The Surface of a LysR-Family Regulator and What a Nanobody Needs to Hold It

The target is a LysR family transcriptional regulator from Burkholderiaceae, one of a large family of bacterial proteins that bind DNA. In the models, the nanobody covers a patch of mixed character. Helices supply Ala16, Arg17, Gly18 and Arg27, along with an acidic stretch of Glu66, Glu67 and Glu73 interrupted by the greasy Ile69 and Ile74. A strand adds Arg58, Leu59, His60 and Pro61, and loops contribute Gly19 and Asp56. Positive, negative and nonpolar ground thus lie side by side, and the question for each mutation is which of these a side chain can use.

All structures here, and all effects on binding, were computed by a structure prediction model; none was measured in a laboratory.

Target sequence: MPPIDWSHLRYILAVARGGGYAGAGRRLNVDPTVVRRRIRAIESALCFKLFQRALDGRLHPTKACEEVISRAEIVEAQISCLSATVKGLDAQ

Starting nanobody: EVQLVESGGGLVQTGDSLRLSCAASGSISNAYSMAWFRQAPGKQRELVARVRRYGATYYADFAKVRFTISRDTAKQTVYLQMSSLRPEDTAVYYCAVFGPSSDYWGQGTQVTVSS

In silico complex, binder last:
């Protein structure tokens, strides 16, 4: 399996938080069809589904995706912290 | 736009309990999840606890036994109940709301645990 990188995690988080490709597109400022293609490519590479359509019409993370999301949120927090640290170094 | 304001921080003794509150200026009922993070000086920001829209929770290992996250959607508020506090829990605690269109962060509340 090729390693998952931060760009993959950004798309996964956006779909989960936005409840679908359109919501993710708004969060990422990207066309929803691009989001769908990216998610389908990730699912194909991983050989499992990340999202499934629920009865309310929204995309919901699968159980496997929930584990990915929990860890992705930790990575996201670290990246935010790194950006603030870099800005603090520039001010020195 | 939603603004988040944390409160309930302060100086407490080892072993004490403290409840943090995060009040939102707008509806959080459609948010994907809400979370508490913390950051001690010179350390990385770390997830403490997260609650999903429909109630599922996640806790970092250090928080599993001692902390409880909850939400009151009628009051647009997220809580973190902390017990058995230790000096290593000293940090700024941040509330986050991960909404369908945007993420929102509070400015943080200081928690200081003295020995």

Residues are numbered sequentially along each chain, not by an antibody scheme. Each step was tried on the incumbent, the best design up to that point.

Step 1. G99Y and S102Q both fell in CDR3 of the binder. The model had not settled on a reliable placement for the starting design, so no contacts could be assigned to Gly99 or Ser102. Together the mutations were predicted to be harmful, and the starting design remained the incumbent. The new pose was no more reliable, so the contacts cannot explain the result.

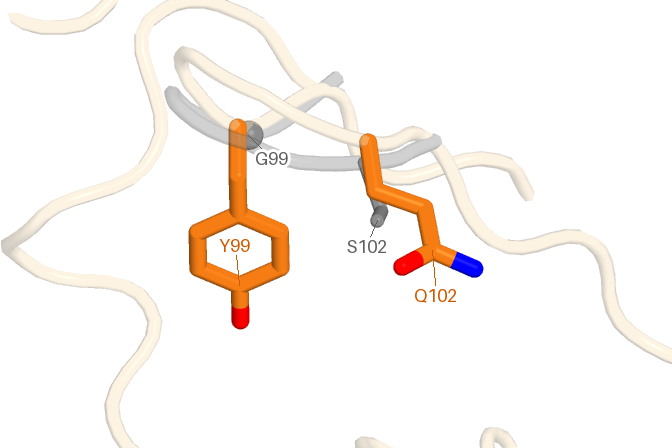
Close-up of G99Y and S102Q, with the old binder laid onto the new pose; in the close-ups old side chains are gray, new ones orange and target residues blue, though none is near enough to be drawn here. Throughout, dashed lines are the polar contacts of just the one model drawn; the description keeps to bonds found in a majority of the models.

Step 2. F98L replaced an aromatic side chain in CDR3 with a smaller, nonaromatic one. Phe98 also had no dependable contacts in the starting model. The mutation was computed to be unfavorable and was not kept. Leu98 had no reliable contacts either; loss of the aromatic ring is a possible reason, but no more than that.

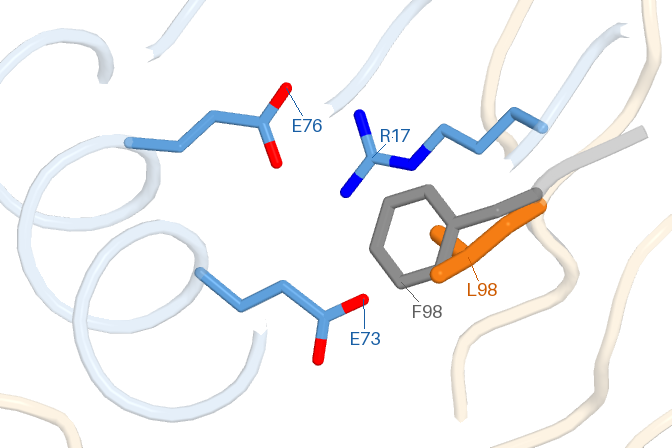
Close-up of F98L, with Arg17, Glu73 and Glu76 of the target.

Step 3. Y54W exchanged one aromatic residue for a larger one in CDR2. As before, nothing certain could be said about what Tyr54 touched. The mutation was predicted to boost binding, and the design carrying it became the incumbent. Trp54 now rested against the target's His60 in a pose the model trusted. The broader aromatic surface probably suited the histidine ring.

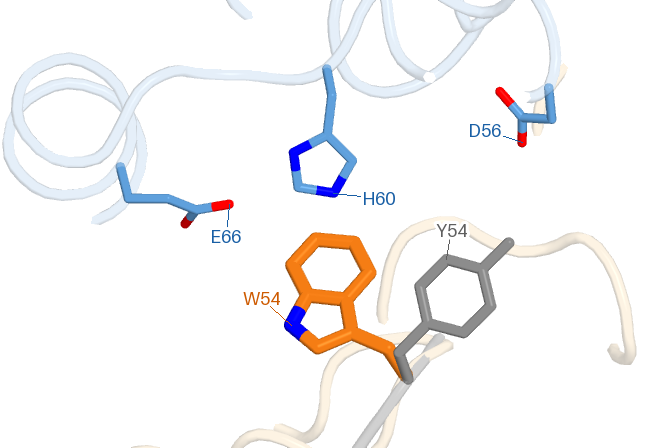
Close-up of Y54W, with Asp56, His60 and Glu66 of the target.

Step 4. Y32L in CDR1 was combined with R52K in CDR2. In the incumbent, Tyr32 lay against Ala16, Arg17, Pro61 and Ile69 and hydrogen-bonded to Glu66, while Arg52 formed salt bridges with Glu66 and Glu73. The pair was predicted to diminish binding severely, so the incumbent stood. The reliable pose was lost. Leucine has neither an aromatic ring nor a hydrogen-bonding group, which may have mattered, but the pair does not show which mutation did the damage.

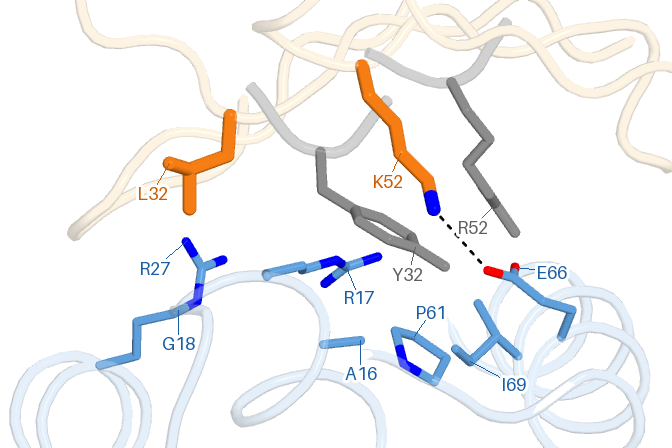
Close-up of Y32L and R52K, with Ala16, Arg17, Gly18, Arg27, Pro61, Glu66 and Ile69 of the target.

Step 5. N30Q in CDR1 was joined by F98Q in CDR3. Asn30 only grazed the target's Arg58, whereas Phe98 sat against Arg17. The combination was computed to be unfavorable and was dropped. Neither glutamine could be placed with confidence. Swapping an aromatic ring for a polar chain at 98 is the more likely culprit, since Asn30 had little contact to lose, though the two were not tested apart.

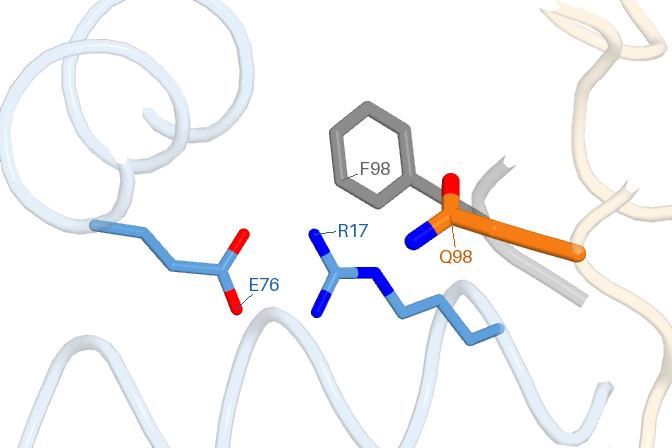
Close-up of F98Q, with Arg17 and Glu76 of the target.

Step 6. S102H put a larger, ring-bearing side chain in CDR3, where Ser102 had only a marginal contact with the target's Arg27. It was predicted to be harmless, making no real difference, and the incumbent was retained. His102 met Arg27 just as lightly. A position at the fringe of the interface would be expected to tolerate such a change.

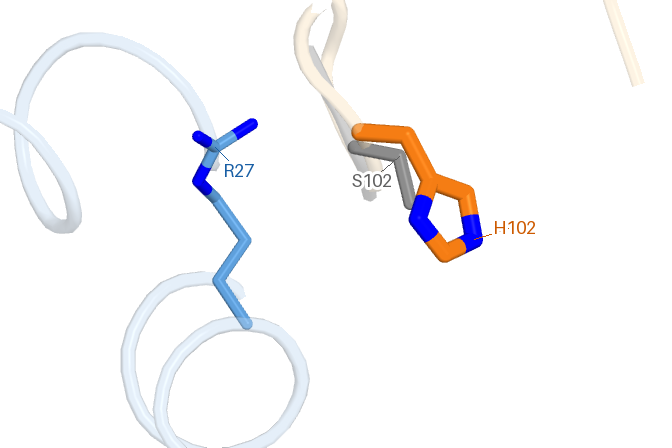
Close-up of S102H, with Arg27 of the target.

Step 7. R52W removed a positive charge from CDR2, where Arg52 had been salt-bridged to Glu66 and Glu73 of the target. The mutation was predicted to be very helpful, and its design became the incumbent. The pose shifted. Trp52 covered Ala16, Pro61, Glu66 and Ile69 and hydrogen-bonded to Glu66; Tyr32 moved from Ala16, Ile69 and Glu66 toward Gly18 and Gly19, and framework Phe37 reached Glu73. A large aromatic side chain that can also hydrogen-bond probably suits this partly greasy, partly acidic ground better than a charge alone.

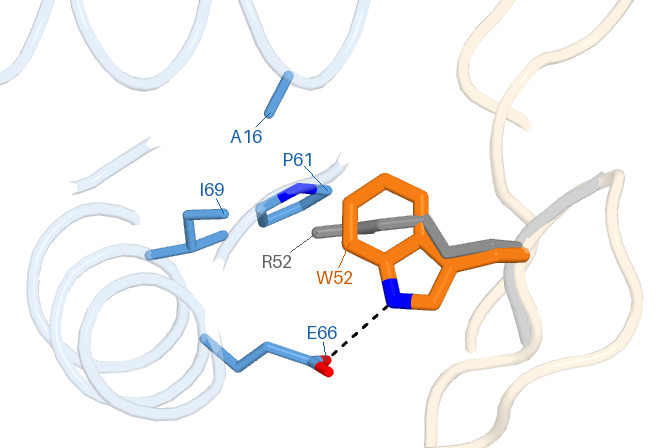
Close-up of R52W, with the old binder laid onto the new pose and Ala16, Pro61, Glu66 and Ile69 of the target.

Step 8. W54H in CDR2 came with F98S in CDR3. Trp54 covered His60 and Pro61, and Phe98 lay against Arg17. Together they were computed to be strongly unfavorable, so neither was kept. His54 held His60, with a hydrogen bond, but gave up Pro61; Ser98 still touched Arg17. Tyr58 gained contact with Ser70, and Ser101 a hydrogen bond to Arg26, yet Trp52 lost Ala16 and its hydrogen bond to Glu66. The smaller side chains likely covered less surface, with the blame unassigned.

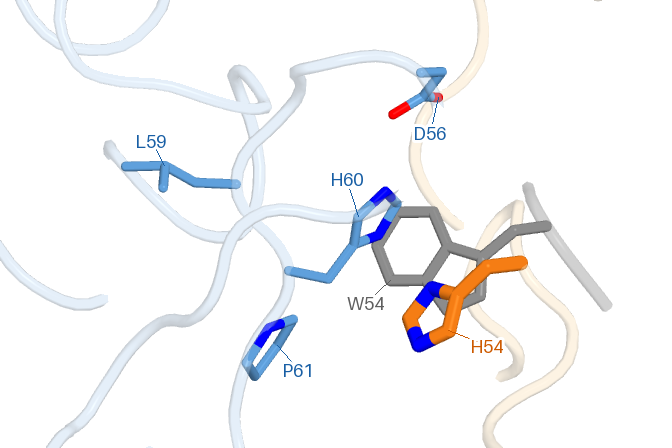
Close-up of W54H, with Asp56, Leu59, His60 and Pro61 of the target.

Step 9. W54L tested CDR2 position 54 alone, again starting from Trp54 against His60 and Pro61. It was predicted to be very harmful, and the incumbent stayed in place. The model no longer gave a trustworthy pose. Leucine is greasy but smaller and not aromatic, which suggests that greasiness alone does not satisfy this spot.

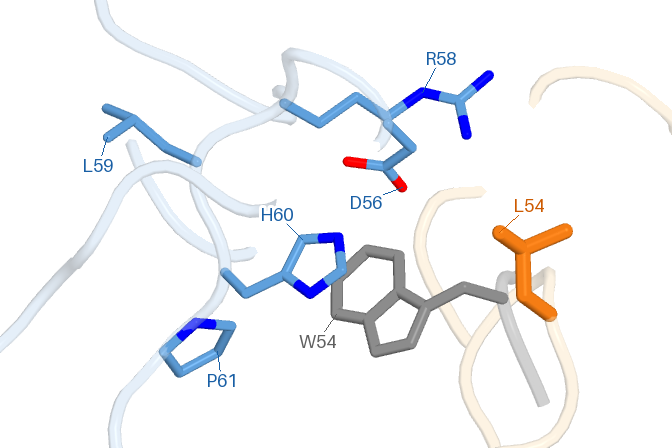
Close-up of W54L, with the variant laid onto the earlier design's pose and Asp56, Arg58, Leu59, His60 and Pro61 of the target.

Step 10. Y58T in CDR2 was paired with F98M in CDR3. Tyr58 lay against Glu66 and hydrogen-bonded to Glu67; Phe98 contacted Arg17. The pair was predicted to diminish binding greatly and was discarded. In a shifted pose, Thr58 touched and hydrogen-bonded to Glu73, while Met98 only brushed Arg17 and Arg27. Trp52 lost Pro61 and its hydrogen bond to Glu66, and Arg50 came near the like-charged Arg17. Losing two aromatic rings at once may have loosened the arrangement.

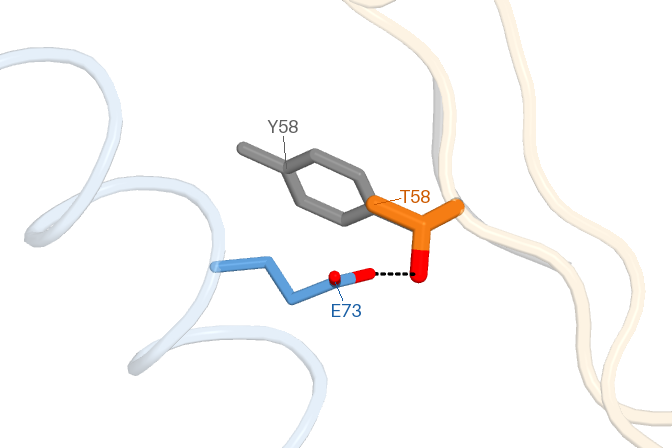
Close-up of Y58T, with the old binder laid onto the new pose and Glu73 of the target.

Step 11. Y32W in CDR1 was made together with G99S in CDR3. Tyr32 rested on Arg17, Gly18 and Gly19, and the backbone of Gly99 hydrogen-bonded to Arg27. The two were computed to be favorable, and the design with both became the incumbent. Trp32 now covered Gly19 and Arg58, Ser99 kept the backbone hydrogen bond, and Pro100 settled against Gly18. The backbones of Pro100 and Ser102, however, lost hydrogen bonds to Arg27. The larger ring at 32 may have helped, but credit cannot be divided between the mutations.

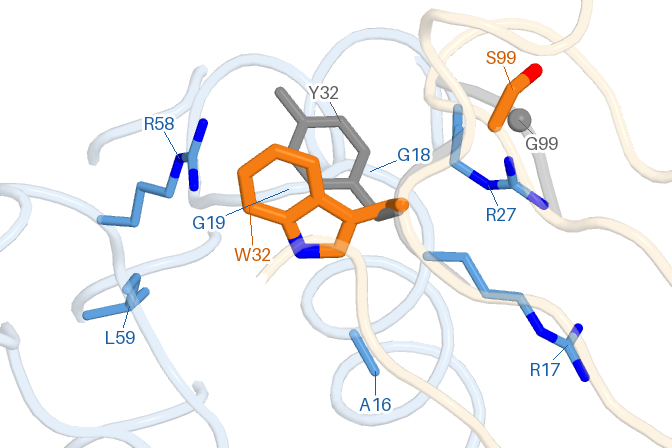
Close-up of Y32W and G99S, with Ala16, Arg17, Gly18, Gly19, Arg27, Arg58 and Leu59 of the target.

Step 12. A56S made a small change in CDR2, at a residue with no lasting contact with the target. It was predicted to be harmless, with binding about unchanged, and was not carried forward. Ser56 made no lasting contact either, which fits the flat result.

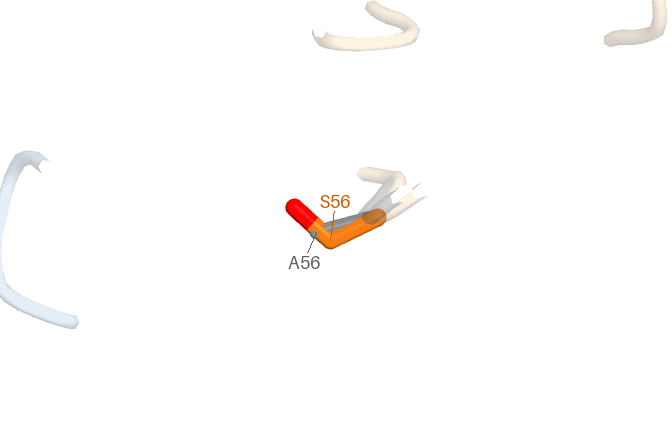
Close-up of A56S, with no target residue near enough to be drawn.

Step 13. R53Y replaced a CDR2 arginine that sat close to the target's Arg58, positive facing positive. The mutation was computed to be neutral, and the incumbent was kept. Tyr53 hydrogen-bonded to Asp56, the side chain of Trp32 hydrogen-bonded to the backbone of Ala16 and also met Arg17, and the backbone of Pro100 regained its hydrogen bond to Arg27. These look like gains, so the contacts do not explain why the prediction stayed level.

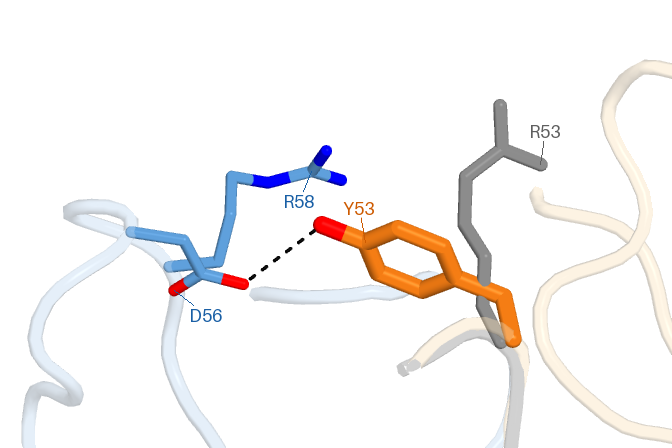
Close-up of R53Y, with Asp56 and Arg58 of the target.

Step 14. Y58F took only the hydroxyl from CDR2 residue Tyr58, which lay against Glu66 and hydrogen-bonded to Glu67. This was predicted to be harmless, leaving the incumbent unchanged. Phe58 rested on both glutamates without the hydrogen bond. The ring probably does most of the work here, and the hydroxyl little.

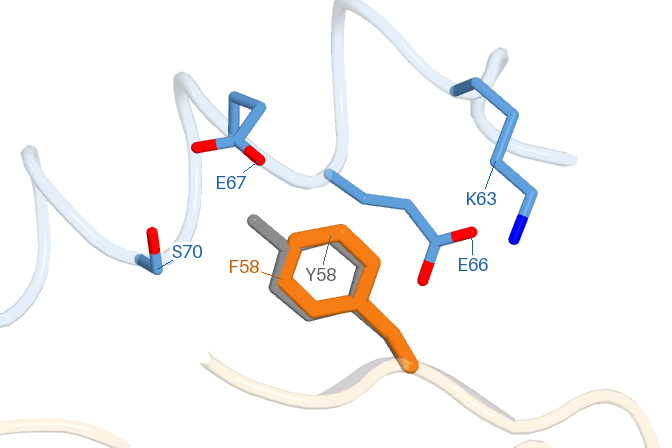
Close-up of Y58F, with Lys63, Glu66, Glu67 and Ser70 of the target.

Step 15. F98L and D103S both altered CDR3. Phe98 lay against Arg17, and Asp103 formed salt bridges with Arg17 and Arg27. The pair was predicted to be very harmful and was rejected. Leu98 touched Arg17 and Glu73, while Ser103 hydrogen-bonded to Arg17 and Glu76. Elsewhere Phe37 moved from Glu73 to Ser70 and Ile74, Trp105 met Glu73, Gln44 lost Ile74 and Trp52 lost Ala16. Removing a negative charge that faced two arginines is a plausible cause, but the change at 98 may share it.

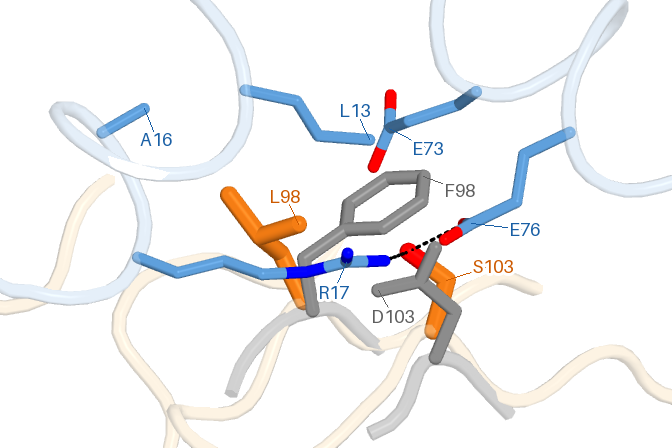
Close-up of D103S and F98L, with the old binder laid onto the new pose and Leu13, Ala16, Arg17, Glu73 and Glu76 of the target.

Step 16. R50K swapped one positive residue for another in CDR2, where Arg50 was salt-bridged to the target's Glu73. It was computed to be highly unfavorable, and the incumbent held. No dependable pose remained. Since lysine keeps the charge, charge alone seems not to be enough; the contacts do not show what else was missing.

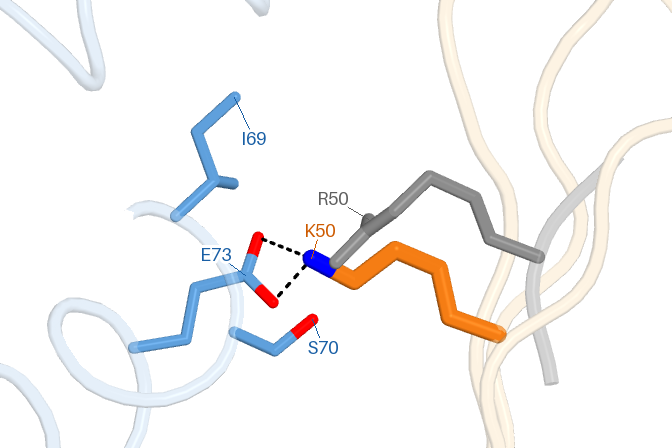
Close-up of R50K, with Ile69, Ser70 and Glu73 of the target.

Step 17. Y58F in CDR2 was combined with P100N in CDR3. Tyr58 had its usual contacts with Glu66 and Glu67, and Pro100 lay against Gly18. Together they were predicted to diminish binding, and the incumbent was left as it was. Phe58 again rested on both glutamates. Asn100 made a backbone hydrogen bond to Arg27 but no longer covered Gly18, which Trp32 now touched and whose backbone it hydrogen-bonded. Because Y58F alone had been neutral, the loss more likely came from P100N, or from the combination.

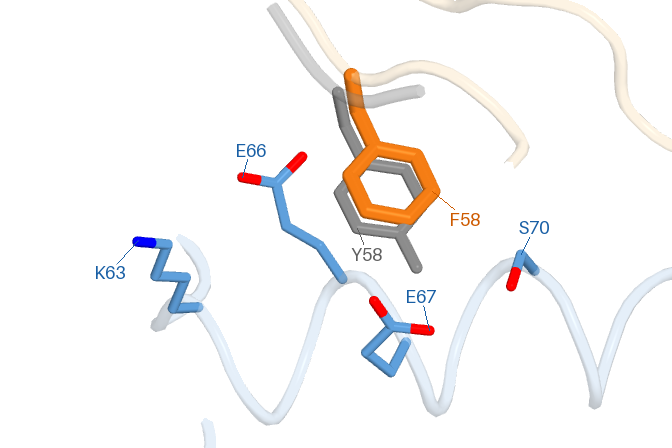
Close-up of Y58F, with Lys63, Glu66, Glu67 and Ser70 of the target.

The incumbent from step 11 therefore ended as the best design, carrying Y32W, R52W, Y54W and G99S. It was predicted to be far better than the starting nanobody, in a pose the model placed with confidence.

Final nanobody: EVQLVESGGGLVQTGDSLRLSCAASGSISNAWSMAWFRQAPGKQRELVARVWRWGATYYADFAKVRFTISRDTAKQTVYLQMSSLRPEDTAVYYCAVFSPSSDYWGQGTQVTVSS

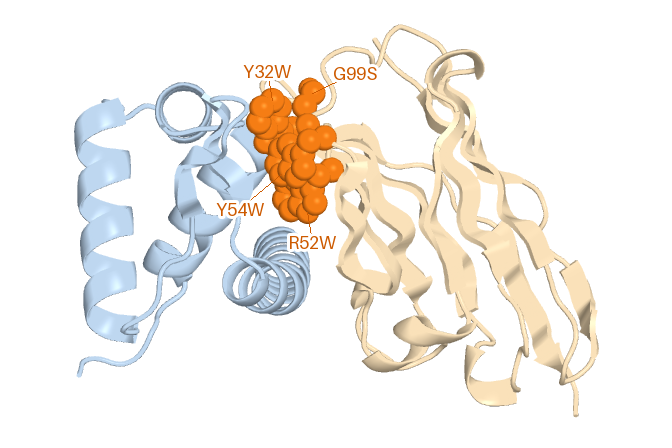
The whole final complex, with the target pale blue, the binder pale orange and the side chains that differ from the start shown as orange spheres.

What this target wants from a binder, as far as the predictions go, is broad aromatic cover with a few well-placed charges. They favor tryptophan at 52, over Ala16, Pro61 and Ile69 with a hydrogen bond to Glu66, and tryptophan at 54, against His60 and Pro61; leucine at 54 was strongly disfavored. An aromatic ring at 58 is favored beside Glu66, with or without its hydroxyl. Phenylalanine at 98, against Arg17, outranked every design that replaced it, though most of those carried a second mutation.

For charge, the predictions favor arginine rather than lysine at 50, facing Glu73, and probably an acidic residue at 103, facing Arg17 and Arg27, although 103 was never tested alone. Tryptophan at 32 and serine at 99 did well as a pair, and proline at 100 appears worth keeping. Positions 53 and 56 accepted the single changes tried, as 102 accepted histidine, so they offer room for other goals. The pattern to avoid is trading the central aromatic residues for small or merely greasy ones, or assuming that a matching charge makes two side chains interchangeable.